Designing a minibinder against a Lactobacillus single-stranded DNA-binding protein

The target is a single-stranded DNA-binding protein from Lactobacillus, possibly just one domain of it.

Target sequence: MVNKVTLTGFLASDPEKMFKDGCWSYTRMAVRCDEVIAECITTNLRVSDLLRTIQRGDPITIKGSLTNDYRVQVNWVTSPKFKYRRVPDNVQDIDDVWWD

The starting design is a three-helix minibinder of 79 residues: DNPHSSGLRTIIRYIRLIKKEIAKKKIKSKKARRLIRRIKRLSRRIKRLYYEGYMTARNFRRFIRRLKRYLRKLRRIKQ

Computed backbone of the complex, before any changes:
Amino acid sequence: MVNKVTLTGFLASDPEKMFKDGCWSYTRMAVRCDEVIAECITTNLRVSDLLRTIQRGDPITIKGSLTNDYRVQVNWVTSPKFKYRRVPDNVQDIDDVWWD
Amino acid sequence: DNPHSSGLRTIIRYIRLIKKEIAKKKIKSKKARRLIRRIKRLSRRIKRLYYEGYMTARNFRRFIRRLKRYLRKLRRIKQ
Repeated sequence: MVNKVTLTGFLASDPEKMFKDGCWSYTRMAVRCDEVIAECITTNLRVSDLLRTIQRGDPITIKGSLTNDYRVQVNWVTSPKFKYRRVPDNVQDIDDVWWD
Repeated sequence: DNPHSSGLRTIIRYIRLIKKEIAKKKIKSKKARRLIRRIKRLSRRIKRLYYEGYMTARNFRRFIRRLKRYLRKLRRIKQ
């Protein structure tokens, strides 16, 4: 059986992290594709982290599956806006903490 | 974790705290070396899962709890 959704469009809302018992649980956002607005969630940490860098109105492509409540559970995301992040967050510091 | 930072940054903060404890304590015992080996193995697994796109909210919470536990164990080791 196949349950796959791919949407290309624009964020219709700012991505919002949702918490349960003080711990991140999922991130939600809406995606407009033509005249349809899809309610989306993700429980994938990398997808959630990528969504944090983009906002309402930004172009986005998502891949995922429909849930019983007709939301899209997103497991993959891209946006041309990812490369235009201007937040200074010492990216080199992140790469040097790992023990390889 | 908070709504304005990435989950990756939370993981990195705990790994940095662990590295600082290891350096501060000059750990040399066999028991401590085994603990450090386990922490390094966990760190590599977390990196792999995150960048390969397999880090779920459930795994994230479990890994944060394990990192906190390791940090507590390191802080209890006498030099």

The site spans the target's strand residues around W24, a loop and helix from T43 to R52, and an acidic, tryptophan-rich tail ending in V97, W98, W99 and D100. All structures and binding outcomes here are computed, not measured. Each step edits the parent, meaning the best binder so far, and is compared with it.

What happens when step 1 combines R16Y, K47I, Y50V and M55I?

Predicted affinity is far lower, and the binder cannot be placed reliably. In the parent, R16 hydrogen-bonds to the target's D93 backbone, K47 pairs with its D100, Y50 hydrogen-bonds to its D49, and M55 lies against its L45. Removing three polar contacts at once may be too costly, but no single edit can be blamed. The starting design stays.

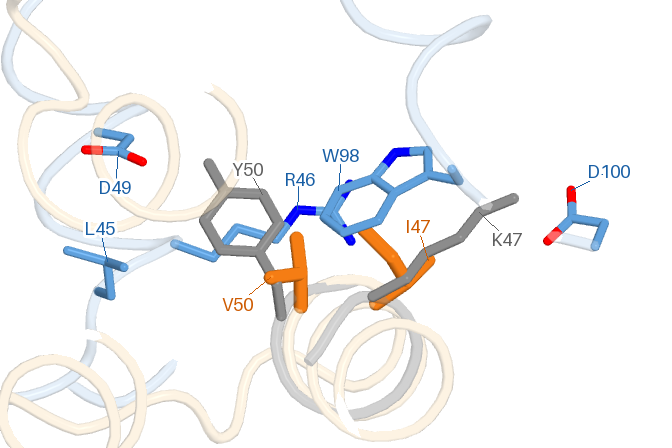
K47I and Y50V overlaid on the parent's pose near target L45, R46, D49, W98 and D100, with old side chains gray, new ones orange and target residues blue. Each close-up shows one of several predicted models, with close polar atoms joined by dashes; only those that persist from model to model count as bonds in the text.

How does step 2 fare with N2Y, K19L, I46V and F60L?

The modelled interaction gets weaker, with no dependable pose. The parent's N2 backbone bonds to target K17, and its K19 bonds to the tail's backbone, which a leucine side chain cannot do. I46 and F60 cover target W98 and L45, so smaller replacements may leave gaps. All four edits are dropped.

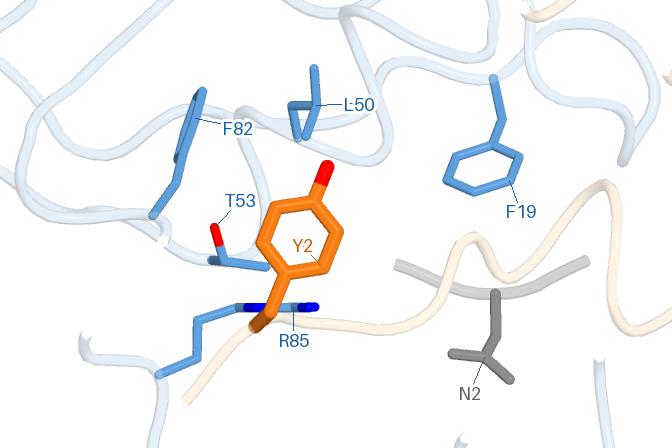
N2Y overlaid on the parent's pose near target F19, L50 and F82.

What does S6G do alone in step 3?

It lowers predicted affinity and leaves the pose uncertain. S6 sits just before the binder's first helix, against target D49. Glycine removes that side chain and may make the loop too flexible. Serine stays.

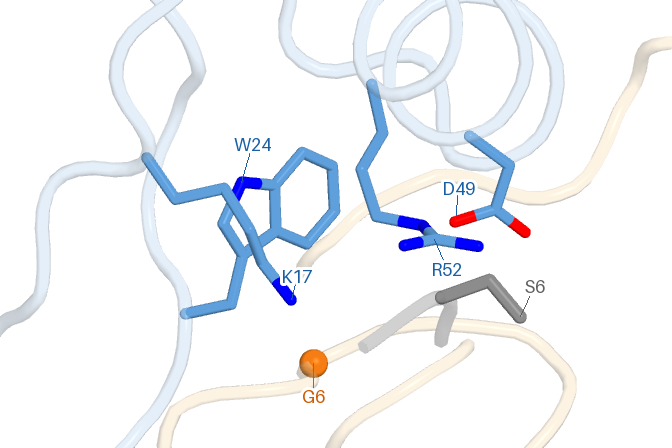
S6G overlaid on the parent's pose near target K17, W24, D49 and R52.

What comes of I12K and Y54K in step 4?

Predicted affinity is higher, and this becomes the parent. In the first helix, K12 keeps isoleucine's contacts with target I94, V97 and W98 and adds a salt bridge to D95. Lysine plausibly suits this greasy yet acidic tail because it has a hydrocarbon stem and a positive tip. Loop position 54 goes from grazing target N44 to no steady contact, while binder L8 and R16 lose touch with target I94 and V97, respectively. I12K is the likelier contributor, though it is not tested alone.

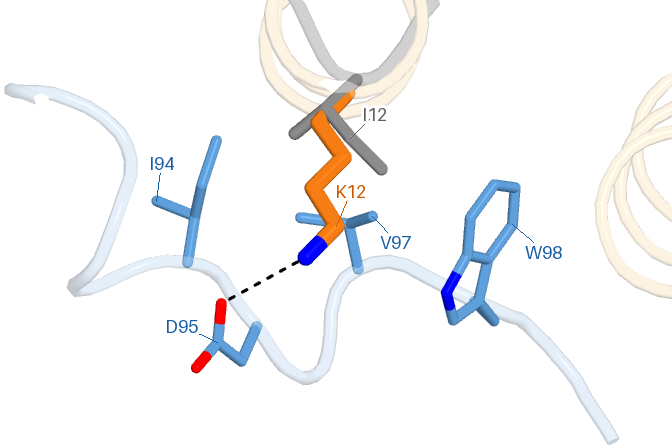
I12K beside target I94, D95, V97 and W98.

Where do M55L and A57L lead in step 5?

The modelled interaction gets much weaker, and no reliable pose emerges. The parent's loop residue M55 and third-helix residue A57 pair backbone to backbone with target L45 and T43, and A57 nestles against target W24 and S25. New side chains could disturb this close fit. Neither is kept.

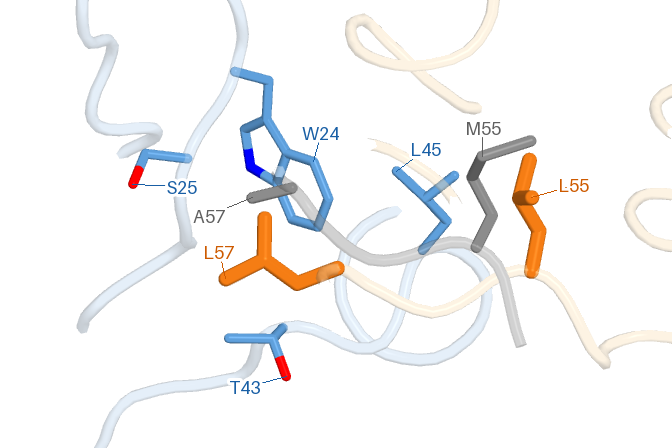
A57L and M55L near target W24, S25, T43 and L45.

And A57L by itself, in step 6?

Predicted affinity is again far lower, with the placement unresolved. Replacing the small methyl group beside target W24 and S25 is therefore enough to cause the loss in this parent, perhaps through crowding. The edit is discarded.

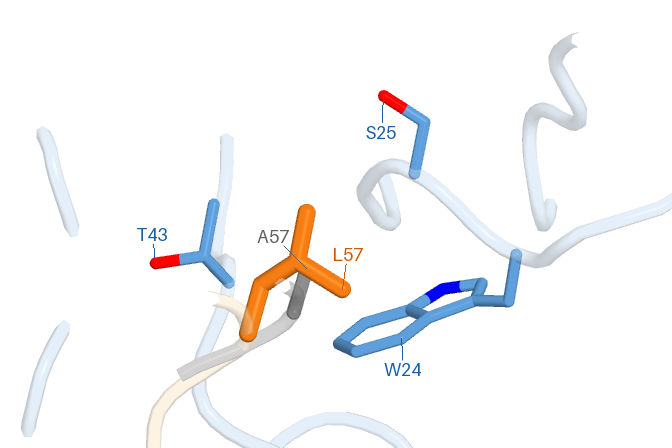
A57L near target W24, S25 and T43.

How does the current parent respond to S6G in step 7?

The modelled interaction gets weaker, so the parent stands. G6 gives up serine's contact with target D49 and only brushes K17, W24 and L45. Backbone hydrogen bonds from binder N2, H4 and G7 to target K17, R52 and D49 also vanish, suggesting that serine organizes the neighboring loop.

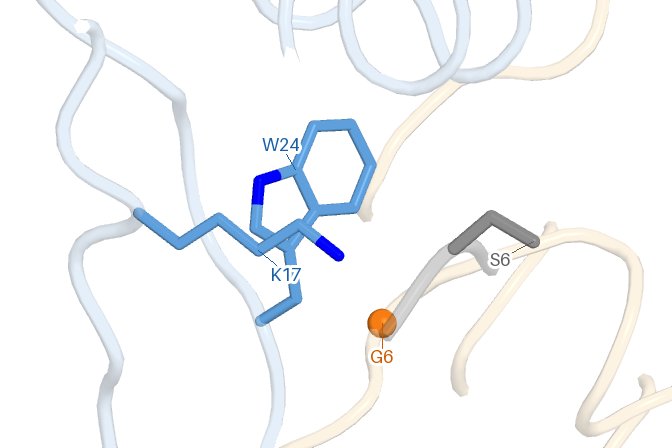
S6G near target K17 and W24, with the old binder overlaid on the new pose.

What follows from K19W and R44H in step 8?

Predicted affinity is about the same, and the edits are not adopted. In the first helix, K19 hydrogen-bonds to the backbone of target D96 and V97 and rests on V97 and W99, whereas W19 lies against D100. Position 44, in the second helix, makes only glancing contact either way, and binder F60 gains a contact with target C23. The new packing may offset the lost bonds.

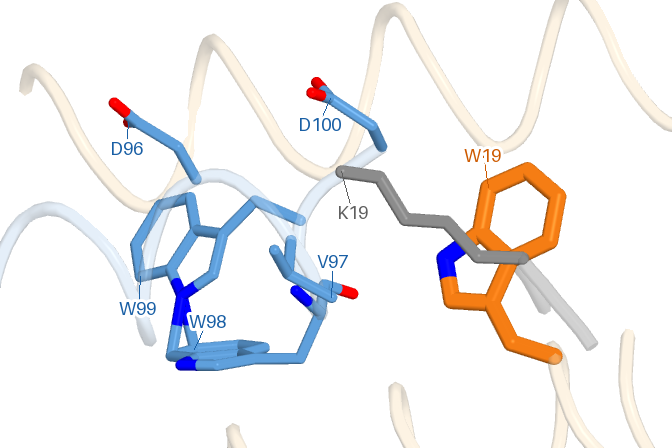
K19W beside target D96 through D100.

What is the effect of P3A, H4F, K47R and F60L in step 9?

The modelled interaction gets far weaker, without a trustworthy pose. In the parent, P3 touches target F19, the H4 backbone bonds to R52, K47 lies along W98, and F60 covers W24 and L45. F60L also appears in step 2, but never alone, so its share is unknown. The parent is unchanged.

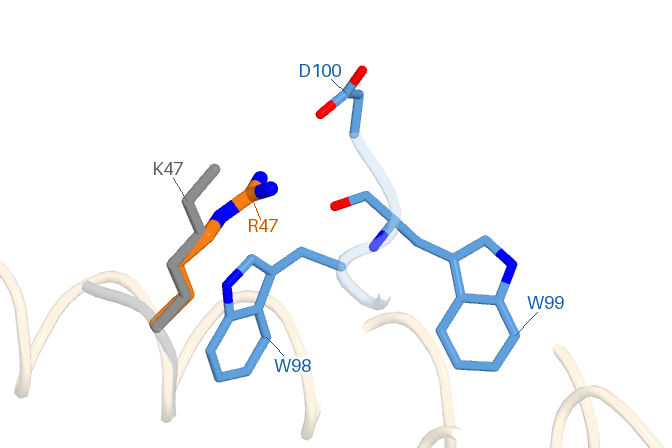
K47R overlaid on the parent's pose near target W98, W99 and D100.

What if step 10 combines S5N, R9E, M55L and A57L?

Predicted affinity rises, and all four are carried forward. L55 preserves methionine's contacts with target L45. L57 keeps the backbone bond to target T43 and packs against W24, Y26, T43 and L45, a broader, largely hydrophobic patch, while binder R61 gains a bond to the W24 backbone. N5 loses serine's backbone bonds to target K17 and R52, and binder N2 and P3 let go of K17 and F19. Position 9 has no steady contact before or after.

The same leucines fare badly in step 5, so S5N, R9E or both change the result. A looser binder N-terminus might give L57 room to settle, but the contacts do not establish this.

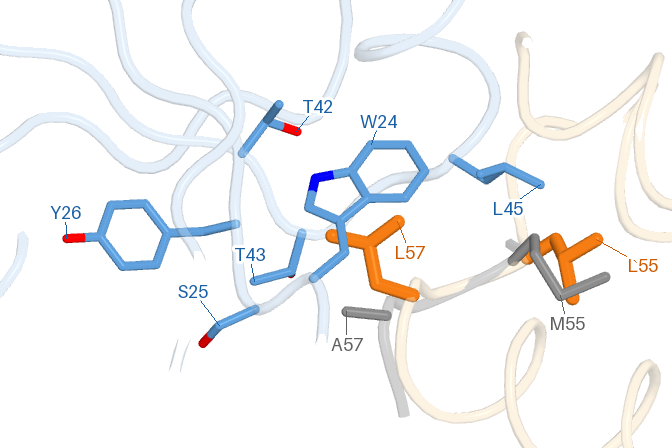
A57L and M55L beside target W24, S25, Y26, T42, T43 and L45.

How do S6A and Y51F play out in step 11?

Predicted affinity falls sharply, and the pose is undetermined. Each edit removes a hydroxyl: S6 rests on target D49, while Y51, in the second helix, only skims R46. The glycine results point toward position 6, although Y51F may contribute. Both are set aside.

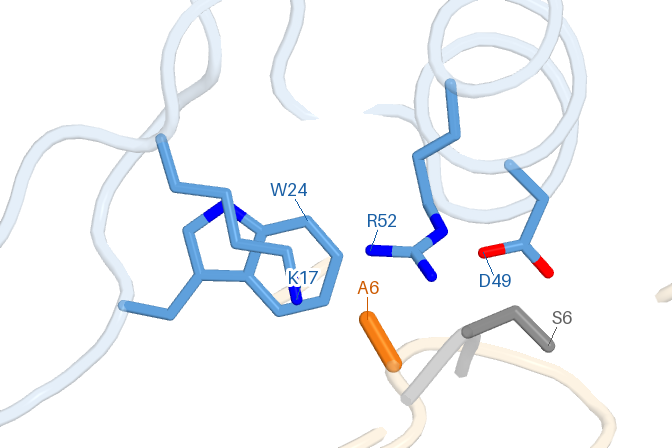
S6A overlaid on the parent's pose near target K17, W24, D49 and R52.

What does K19A bring in step 12?

A much weaker modelled interaction, with no settled pose. Here the parent's K19 bonds to the backbone of target V97 and W98 and packs against V97 and W99. Alanine is too short for either job. Since tryptophan is tolerated in step 8, reach and bulk may matter as well as charge. Lysine stays.

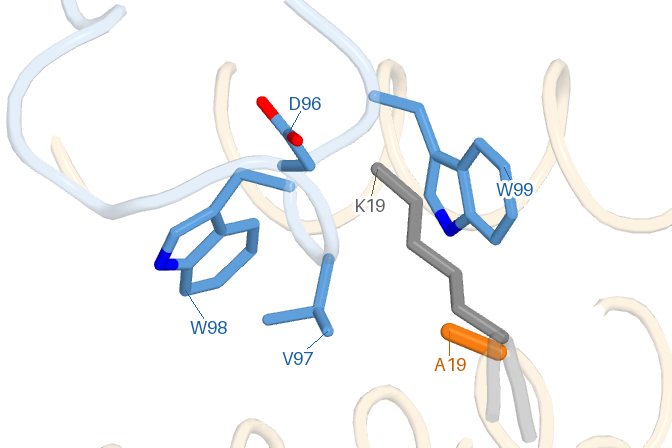
K19A near target D96, V97, W98 and W99.

What happens with G53Y in step 13?

The modelled interaction gets stronger, giving a new parent. In the loop between the second and third helices, G53 offers only a backbone bond to target N44. Tyrosine keeps it and lays its ring against target R46, V47, L50 and W76. Covering this mostly hydrophobic surface probably explains the gain, which belongs to this edit alone.

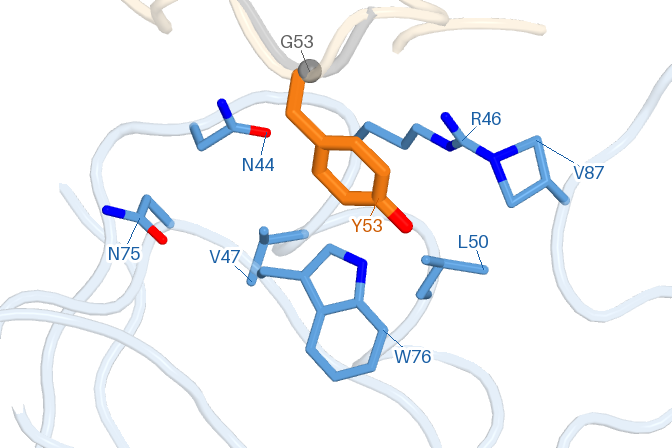
G53Y beside target N44, R46, V47, L50 and W76.

How do L8I and L17K compare in step 14?

Predicted affinity is lower, and neither is kept. In the first helix, I8 still touches target W98, but positions 7 and 8 lose their backbone bonds to target D49, and binder L57 slips off Y26 and L45. Binder Y51 gains packing on target R46 and Y53 a bond to the V77 backbone, apparently too little to compensate. Position 17 has no steady target contact either way.

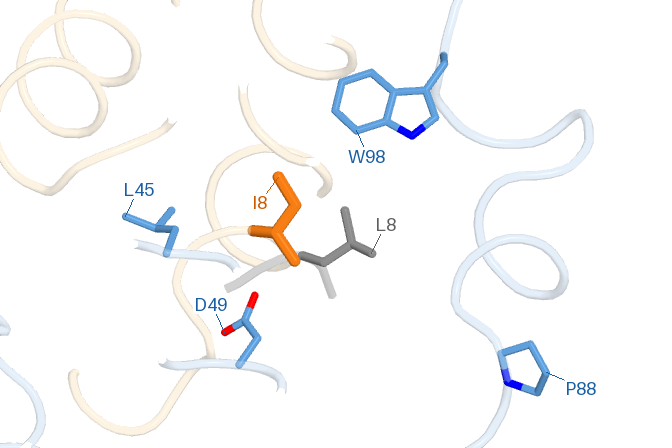
L8I near target L45, D49, P88 and W98.

What results from L8Y, K47Y, Y50D and Y53R in step 15?

The modelled interaction gets far weaker, and no firm pose is found. The parent's L8 and K47 both touch target W98, where two tyrosines may crowd. Y50D puts a negative charge beside target D49, and Y53R puts a positive one beside R46, each replacing a well-packed ring. Any of these could contribute, and all are dropped.

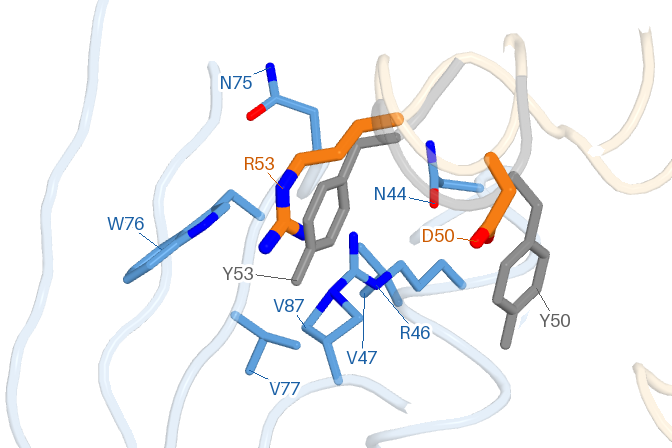
Y53R and Y50D overlaid on the parent's pose near target N44, R46, V47 and W76.

What does L8I do alone in step 16?

Predicted affinity is lower, so leucine stays. As in step 14, contact with target W98 survives, but the backbone bonds to D49 and binder L57's packing on Y26 and L45 disappear. L17K is thus not needed for those losses. Isoleucine branches closer to the backbone, which may shift the start of the helix.

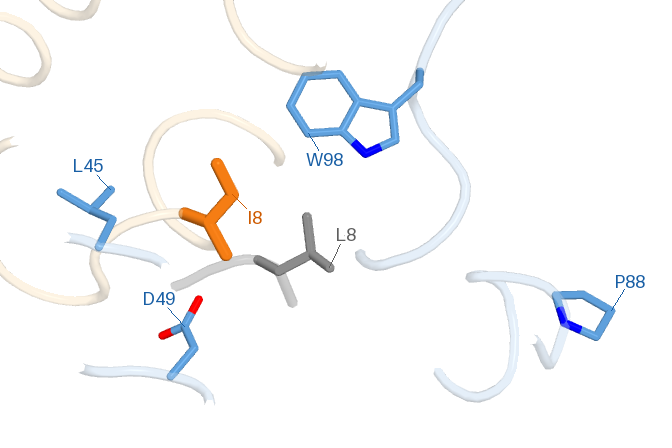
L8I alone near target L45, D49, P88 and W98.

The best design overall comes from step 13 and carries S5N, R9E, I12K, G53Y, Y54K, M55L and A57L. Its modelled interface is confident, and its predicted affinity is far higher than the starting design's.

Final sequence: DNPHNSGLETIKRYIRLIKKEIAKKKIKSKKARRLIRRIKRLSRRIKRLYYEYKLTLRNFRRFIRRLKRYLRKLRRIKQ

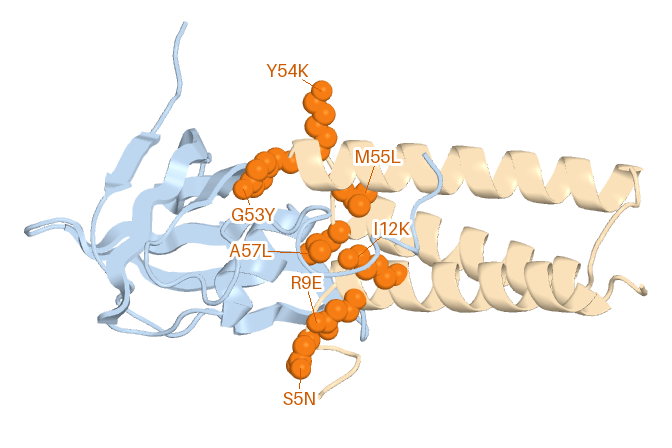
The final complex, with the target pale blue, the binder pale orange and side chains that differ from the start as orange spheres.

So what does this target want from a binder?

Along the target's tail, the predictions favor hydrophobic packing on V97, W98 and W99 from binder L8, I15, I22, I39 and I46, together with long lysines at 12, 19 and 47. Around target D49, they favor serine at 6, backbone bonds from 7 and 8, and a tyrosine at 50 that both packs and hydrogen-bonds. An aromatic ring at 53 suits the target's V47, L50 and W76 patch. Binder positions 55 and 57 supply backbone bonds to target L45 and T43, with F60 packing alongside, but leucine at 57 is favored only in the company of S5N, R9E and M55L.

The predictions argue against glycine at 6, isoleucine at 8 and alanine at 19. On weaker evidence from combined edits, they also discourage shrinking F60 or replacing the rings at 50 and 53 with charges that match their target neighbors.